# Fitting a nanobody to a putative uroporphyrin-III C-methyltransferase

How do you grip a protein surface where charged groups, small polar side chains and hydrophobic patches lie side by side? Covering a nonpolar patch can pay, but any polar group covered along with it gives up water and needs a new partner. That is the problem posed by our target, a putative uroporphyrin-III C-methyltransferase from Gammaproteobacteria. Nothing here comes from the bench: the structures and the effects on binding are all computed.

Here is the target: MIVCKRVYEDKDGYNEGYRVLVDKLWPRGVKKADFHYDEWNKAVAPSTELRKWFHETEDFAEFTQRYNKELEASPENWQSLLAIAKEKSLVLLYSGKDEQHNNAVVLKNFLEHRLSEIK

And here is our starting nanobody: EVQLVESGGGLVQAGGSLRLFCAASGFTVSSSIMAWLRQAPGKRREWVALILRDGSTYYADSVKDRFTISRDNAKNTVSLQMNSLKPEDTAIYFCARRADGEPLLWGQGTQVTVSS

Computed backbone of the complex, before any changes:
């Protein structure tokens, strides 16, 4: 099971699953000592160019296609996450305000698609 | 200074076994997420095995049940036991460490060649 959780709405955090921050920048105002996470995987986040492009255009459908291409180009960044998701819940932590249109949602769908292909 | 040095590579016949070693310095292997990756000629680097801080292990499907990652905290080493080797396992193998917010850090690698 793969879920997305916004960092600011998960402050006293569930201890379930493998908790990975998938943003390029550490969330503002969050101290590491106060935040429960297992991994900060900065490399799996969208490129800086793509993030800026999405901020300007707000075209989530095109962002999704371009981010999927970035993920496909660097499988070493997410292959271990896929293996973990087979064994336990994977919690994708993110900081952005839009809970429906963000990089964690795209990554979740990408990983879920890869999980369905394994069968 | 953080340093990873791989060893134990070589030429082996298909069906054979080989054990790789990774000597770490500048940090404690038990305090990090440690991994093995590999890169075959003309292909992208791919993840092979992972050992988390709590000792949990995970494997790529292509090597599951044939490879075993392990950690010796006293020697500060990580190893990869590779059994039932196939020609498609031929690659440069890299030991890697994931530190918070950093790209994977890997050593120079060790060549494994599996002949048919």
């Amino acid at each position: 099971m793969i879920v997305c959780k916004r960092v600011y709405e998960d402050k006293d955090g569930y201890n379930e699953g493998y908790r990975v921050l998938v943003d390029k920048l550490w969330p503002r105002g969050v101290k590491k000592a106060d935040f429960h996470y297992d991994e900060w995987n900065k490399a799996v986040a969208p490129s800086t160019e793509l993030r800026k492009w999405f901020h300007e255009t707000e075209d989530f459908a095109e962002f999704t296609q371009r981010y999927n291409k970035e993920l496909e180009a660097s499988p070493e960044n997410w292959q271990s996450l896929l293996a973990i998701a087979k064994e336990k819940s994977l919690v994708l932590l993110y900081s952005g305000k839009d809970e429906q249109h963000n990089n964690a949602v795209v990554l979740k769908n990408f990983l879920e698609h890869r999980l369905s292909e394994i069968k | 200074e953080v340093q990873l040095v791989e060893s134990g590579g070589g030429l082996v016949q298909a069906g054979g076994s080989l054990r790789l070693f990774c000597a770490a310095s500048g940090f404690t292997v038990s305090s990090s997420i440690m991994a093995w990756l590999r890169q075959a000629p003309g292909k992208r680097r791919e993840w092979v095995a992972l050992i988390l801080r709590d000792g949990s292990t995970y494997y790529a499907d292509s090597v599951k049940d044939r490879f075993t990652i392990s950690r010796d905290n006293a020697k500060n080493t990580v190893s990869l036991q590779m059994n039932s080797l196939k020609p498609e396992d031929t690659a440069i193998y890299f030991c890697a460490r994931r530190a918070d917010g950093e790209p994977l850090l890997w050593g120079q690698g060790t060549q494994v060649t599996v002949s048919s």

Numbering runs sequentially along each chain, with no antibody scheme. The nanobody's framework lies against the target's helix around Ser80, while its CDR loops reach that helix and the strands carrying Tyr18 and Glu39. Each round modifies the best design so far, the current lead.

## Round 1: p.Ala99Asp

We begin in CDR3, where Ala99 only grazes the target's Trp40. Against the starting design, the p.Ala99Asp variant wins on predicted affinity and becomes the current lead.

Asp99 itself finds no steady partner. The binder's Arg98 gains a hydrogen bond to the target's Ser80, while some packing on the target's Glu39, Glu76 and Ile84 disappears. The benefit may be indirect, through the loop's shape, but the contacts do not settle it.

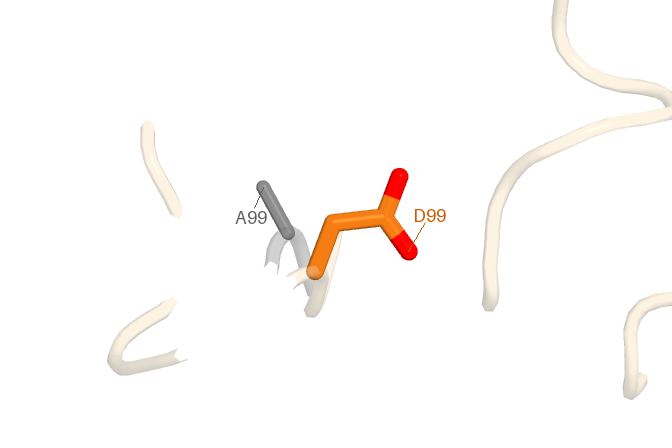
The p.Ala99Asp site, with the old side chain gray and the new one orange; target residues, blue in these close-ups, are too distant to appear here. In every panel, a dashed line is a polar contact in that particular model; the description keeps to bonds found in a majority of the models.

## Round 2: p.Leu52Val and p.Arg98Gln

Leu52, in CDR2, rests on the target's Tyr18. Arg98, in CDR3, has a salt bridge with the target's Glu39 and that hydrogen bond to Ser80. With p.Leu52Val and p.Arg98Gln, the binder is expected to bind more tightly, and we keep both.

Val52 still meets Tyr18, and the framework's Leu37 regains the target's Glu76. Gln98 hydrogen-bonds to both Glu39 and Ser80. An amide can donate and accept without burying a charge, which may suit this spot, though we cannot divide the credit between the substitutions.

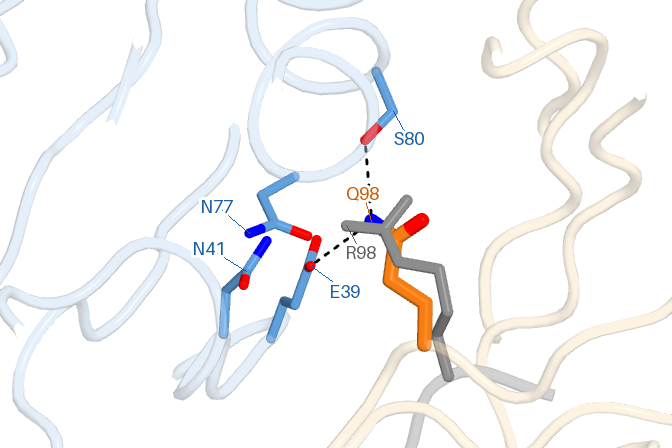
The p.Arg98Gln substitution with the target's Glu39, Asn41, Asn77 and Ser80.

## Round 3: p.Ile33Val

Over in CDR1, Ile33 leans on the target's Glu39. With p.Ile33Val, predicted binding improves, so valine joins the current lead.

Val33 keeps the contact, and the binder's Gln98 now packs against Glu39 too. Perhaps removing one carbon lets these neighbors settle more closely around the glutamate.

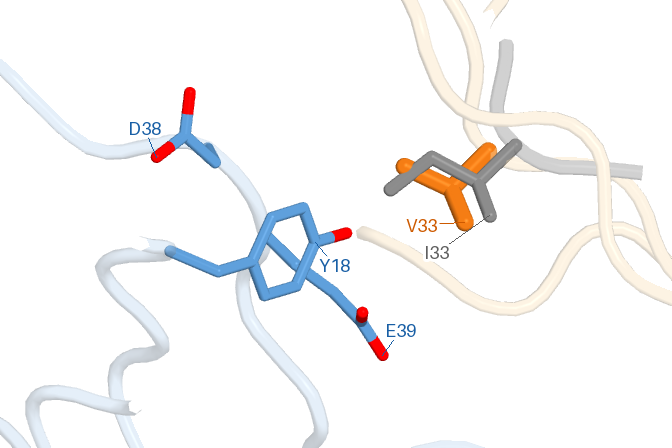
The p.Ile33Val substitution with the target's Tyr18, Asp38 and Glu39.

## Round 4: p.Gln98Leu

Now take Gln98, which links the target's Glu39 and Ser80. Introduced into the binder, p.Gln98Leu compromises the computed affinity, and glutamine stays.

Leu98 merely brushes the target's Glu39, Trp40 and Ser80. The binder's Val33 loses Glu39, although its Leu50 picks up the target's Ile84. Leucine is similar in size to glutamine but cannot hydrogen-bond through its side chain, so polarity probably matters here.

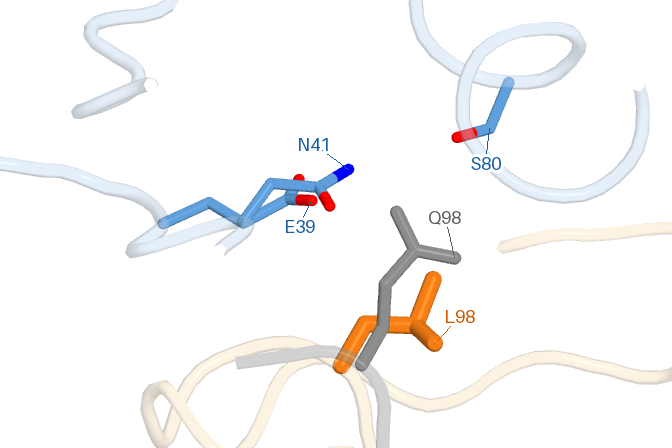
The p.Gln98Leu substitution with the target's Glu39, Asn41 and Ser80.

## Round 5: p.Tyr58Phe and p.Gln98Gly

Tyr58, in CDR2, lies across the target's Ala83, Ile84 and Glu87; it changes together with Gln98, the partner of Glu39 and Ser80. Against the current lead, this double variant loses on predicted affinity and is set aside.

Phe58 contacts the target's Ile84, Glu87 and Lys88, while Gly98 holds nothing steadily. The missing hydrogen bonds are a plausible cause, but this round alone cannot separate the substitutions.

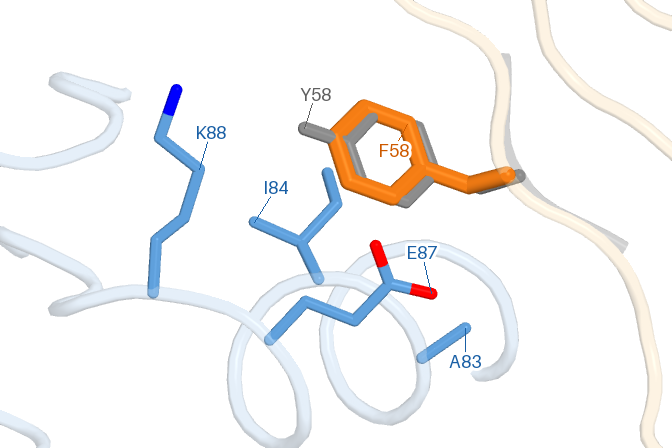
The p.Tyr58Phe substitution with the target's Ala83, Ile84, Glu87 and Lys88.

## Round 6: p.Gln98Gly

What if only Gln98 changes, removing the side chain between the target's Glu39 and Ser80? With p.Gln98Gly, the binder is expected to bind less tightly, so the current lead stands.

Glycine again has no lasting contact. The binder's Asp99 and Asp100 pick up the target's Lys42 and Tyr37, respectively, apparently without making up for the amide. This substitution could therefore account for the previous loss.

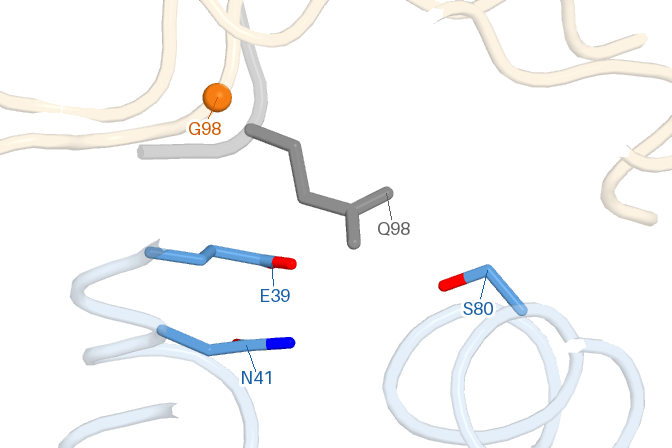
The p.Gln98Gly substitution with the target's Glu39, Asn41 and Ser80.

## Round 7: p.Leu50Arg

Leu50, in CDR2, sits against the target's Ser80. With p.Leu50Arg, modelled binding weakens sharply, and we retain leucine.

Arg50 looks well connected: it forms a salt bridge with the target's Glu39, hydrogen-bonds to Ser80 and packs on Ile84. But look at its binder neighbors. Gln98 loses its hydrogen bonds and Val33 loses Glu39. Arginine seems to take over partners that were already well served.

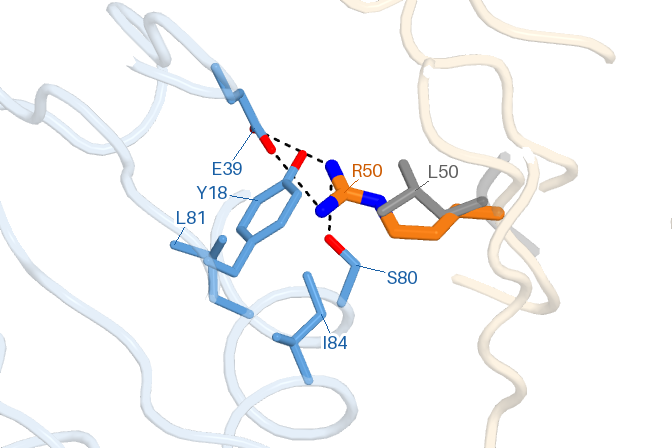
The p.Leu50Arg substitution with the target's Tyr18, Glu39, Ser80, Leu81 and Ile84.

## Round 8: p.Tyr58Lys

We return to Tyr58 and its footprint on the target's Ala83, Ile84 and Glu87. Introducing p.Tyr58Lys lowers the predicted affinity, so it is dropped.

Lys58 reaches Ile84 and forms a salt bridge with Glu87, but loses Ala83; the binder's Arg44 also stops packing on the target's Ala73. An ion pair on a flexible chain is probably a poor trade for a broad ring.

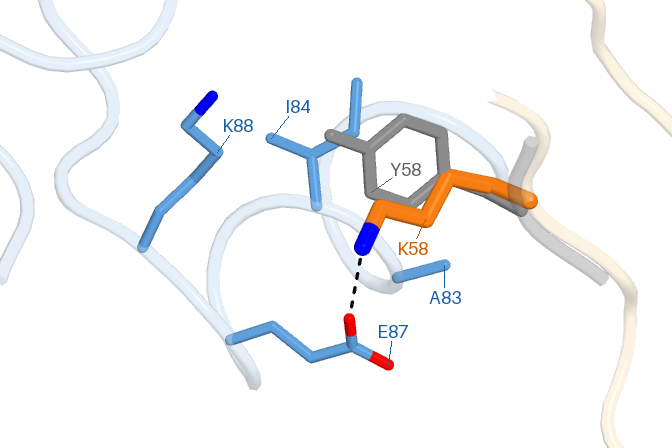
The p.Tyr58Lys substitution with the target's Ala83, Ile84, Glu87 and Lys88.

## Round 9: p.Tyr58Ile

Next, the ring covering the target's Ala83, Ile84 and Glu87 becomes a branched hydrocarbon. Against the current lead, the p.Tyr58Ile variant loses on computed affinity, and tyrosine remains.

Ile58 covers Ala83 and Ile84 but falls short of Glu87. This suggests that reach and shape matter as well as hydrophobicity.

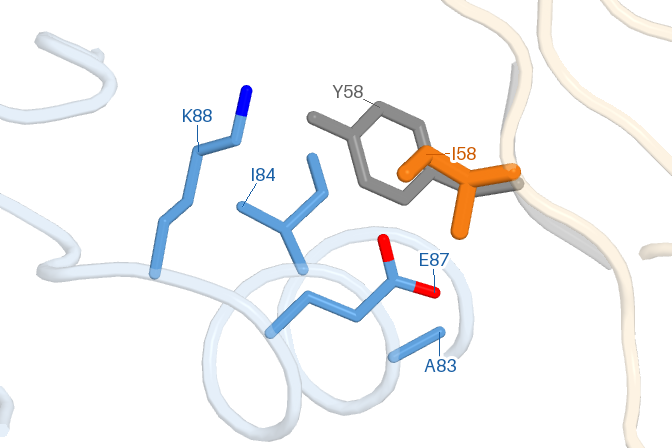
The p.Tyr58Ile substitution with the target's Ala83, Ile84, Glu87 and Lys88.

## Round 10: p.Asp100Ser

Asp100, in CDR3, packs against the target's Trp40, and their backbones share a hydrogen bond. With p.Asp100Ser, the binder is expected to bind about as tightly, leaving the current lead unchanged.

Ser100 only skims Trp40, and the binder's Arg44 loses its packing on the target's Ala73. The contacts do not explain the tie, but the carboxylate appears dispensable.

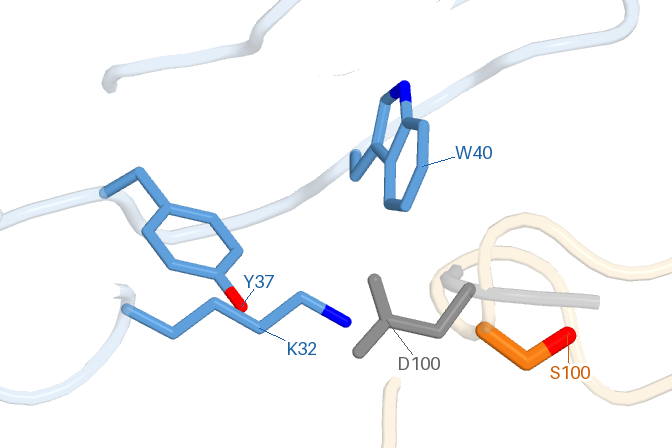
The p.Asp100Ser substitution with the target's Lys32, Tyr37 and Trp40.

## Round 11: p.Asp99Met and p.Asp100Leu

In the current lead, Asp99 has come to rest against the target's Glu39, next to Asp100 on Trp40. With p.Asp99Met and p.Asp100Leu, predicted binding weakens greatly, and neither is kept.

Met99 makes only glancing contact with the target's Tyr37 and Trp40, as does Leu100 with Lys32 and Trp40. The binder's Gln98 also loses its hydrogen bonds. The hydrophobic pair may reshape the loop, though we cannot blame either member alone.

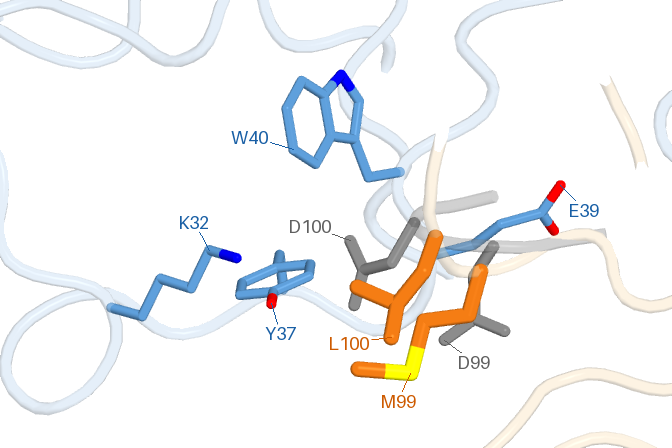
The p.Asp99Met and p.Asp100Leu substitutions with the target's Lys32, Tyr37, Glu39 and Trp40.

## Round 12: p.Tyr58Glu

Here glutamate replaces Tyr58 over the target's Ala83, Ile84 and Glu87. Introduced into the binder, p.Tyr58Glu severely compromises the modelled affinity and is discarded.

Glu58 still touches Ala83 and Ile84, but brings its negative charge close to Glu87. Repulsion likely compounds the loss of the ring.

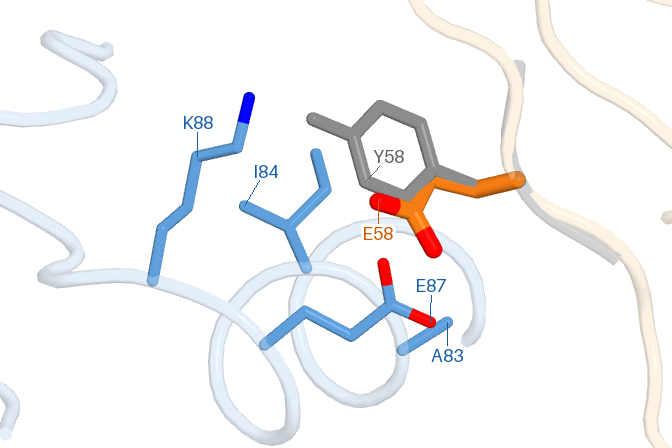
The p.Tyr58Glu substitution with the target's Ala83, Ile84, Glu87 and Lys88.

## Round 13: p.Tyr58Val and p.Gln98Arg

This pair replaces the ring on the target's Ala83, Ile84 and Glu87, and the amide between Glu39 and Ser80. Against the current lead, the variant loses heavily on predicted affinity, so we keep neither substitution.

Val58 reaches only Ala83 and Ile84. Arg98 hydrogen-bonds to the backbone of the target's Asn77 instead of recovering its earlier salt bridge, and the binder's Leu50 leaves Ser80. Either substitution, or both, could be responsible.

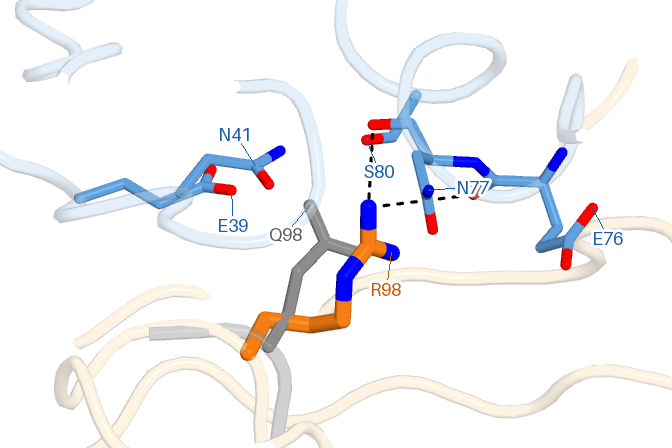
The p.Gln98Arg substitution with the target's Glu39, Asn41, Glu76, Asn77 and Ser80.

## Round 14: p.Val52Phe

Val52, in CDR2, packs against the target's Tyr18. With p.Val52Phe, the binder is expected to bind far less tightly, and valine stays.

The variant has no reliably modelled placement, so we have no contacts to read. Since leucine and valine both fit, the rigid ring may simply be too bulky.

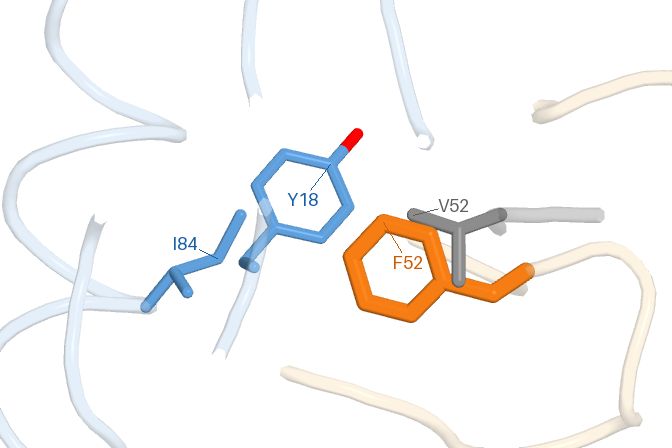
The p.Val52Phe substitution with the target's Tyr18 and Ile84.

## Round 15: p.Tyr58Phe

Now Tyr58, on the target's Ala83, Ile84 and Glu87, loses its hydroxyl with no accompanying change. With p.Tyr58Phe, predicted binding holds roughly steady, and the current lead keeps its place.

Phe58 retains Ile84 and Glu87 and trades Ala83 for Lys88, while the backbone of the binder's Gly101 gains a hydrogen bond to the target's Lys42. The ring seems to matter more than the hydroxyl, which also points to glycine as the liability in round 5.

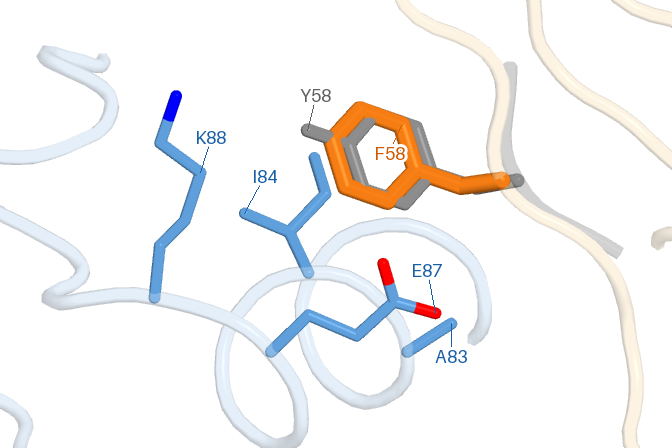
The p.Tyr58Phe substitution with the target's Ala83, Ile84, Glu87 and Lys88.

## Round 16: p.Tyr58Asp

Consider aspartate in place of Tyr58, facing the same target residues, Ala83, Ile84 and Glu87. Introducing p.Tyr58Asp cuts the computed affinity steeply, and it is not adopted.

The binding geometry is too uncertain to interpret. By analogy with glutamate, we can suspect lost packing and repulsion from Glu87.

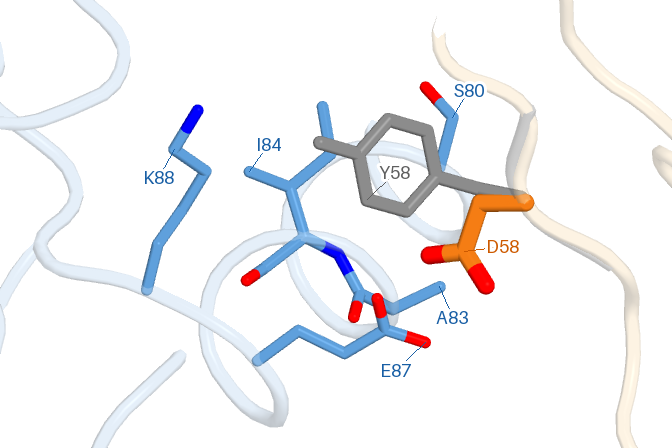
The p.Tyr58Asp variant laid onto the earlier design's pose, with the target's Ser80, Ala83, Ile84, Glu87 and Lys88.

## What this target asks of a binder

The best design overall emerges from round 3 and carries p.Ile33Val, p.Leu52Val, p.Arg98Gln and p.Ala99Asp. It is predicted to bind far better than the start, with a confidently modelled interface.

Its sequence is: EVQLVESGGGLVQAGGSLRLFCAASGFTVSSSVMAWLRQAPGKRREWVALIVRDGSTYYADSVKDRFTISRDNAKNTVSLQMNSLKPEDTAIYFCARQDDGEPLLWGQGTQVTVSS

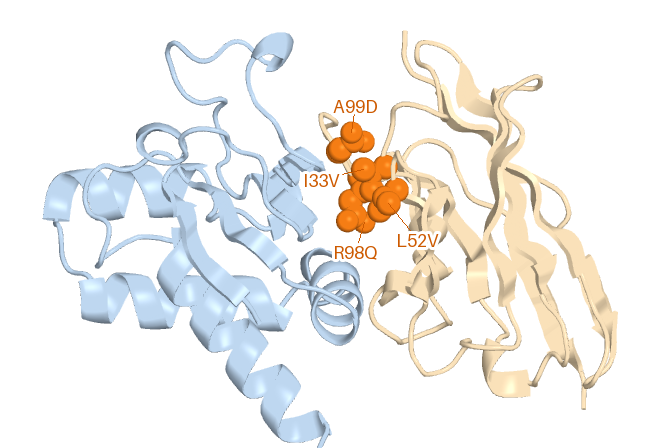
The final complex, with the target pale blue, the binder pale orange and side chains that differ from the start as orange spheres.

Several binder positions support this interface without having been varied. Trp47 lies on the target's Gln79, Ser80 and Ala83, Leu37 meets Glu76, and Leu104 meets Ala43. Arg44 and Arg53 hydrogen-bond to the target's backbone, while Asp61 and Glu102 pair with its Lys86 and Lys42.

Where we have comparisons, the predictions favor glutamine at binder position 98 to link the target's Glu39 and Ser80, supported by modest aliphatic residues: Val33, Leu50 and Val52. They favor an aromatic ring at 58 over the target's Ile84 and Glu87, aspartate over alanine at 99, and a small polar residue at 100. They disfavor an acid at 58, a bulky ring at 52, leucine or glycine at 98, and a hydrophobic pair at 99 and 100. They also caution against buying a salt bridge, as with arginine at 50 or lysine at 58, at the cost of existing hydrogen bonds or packing.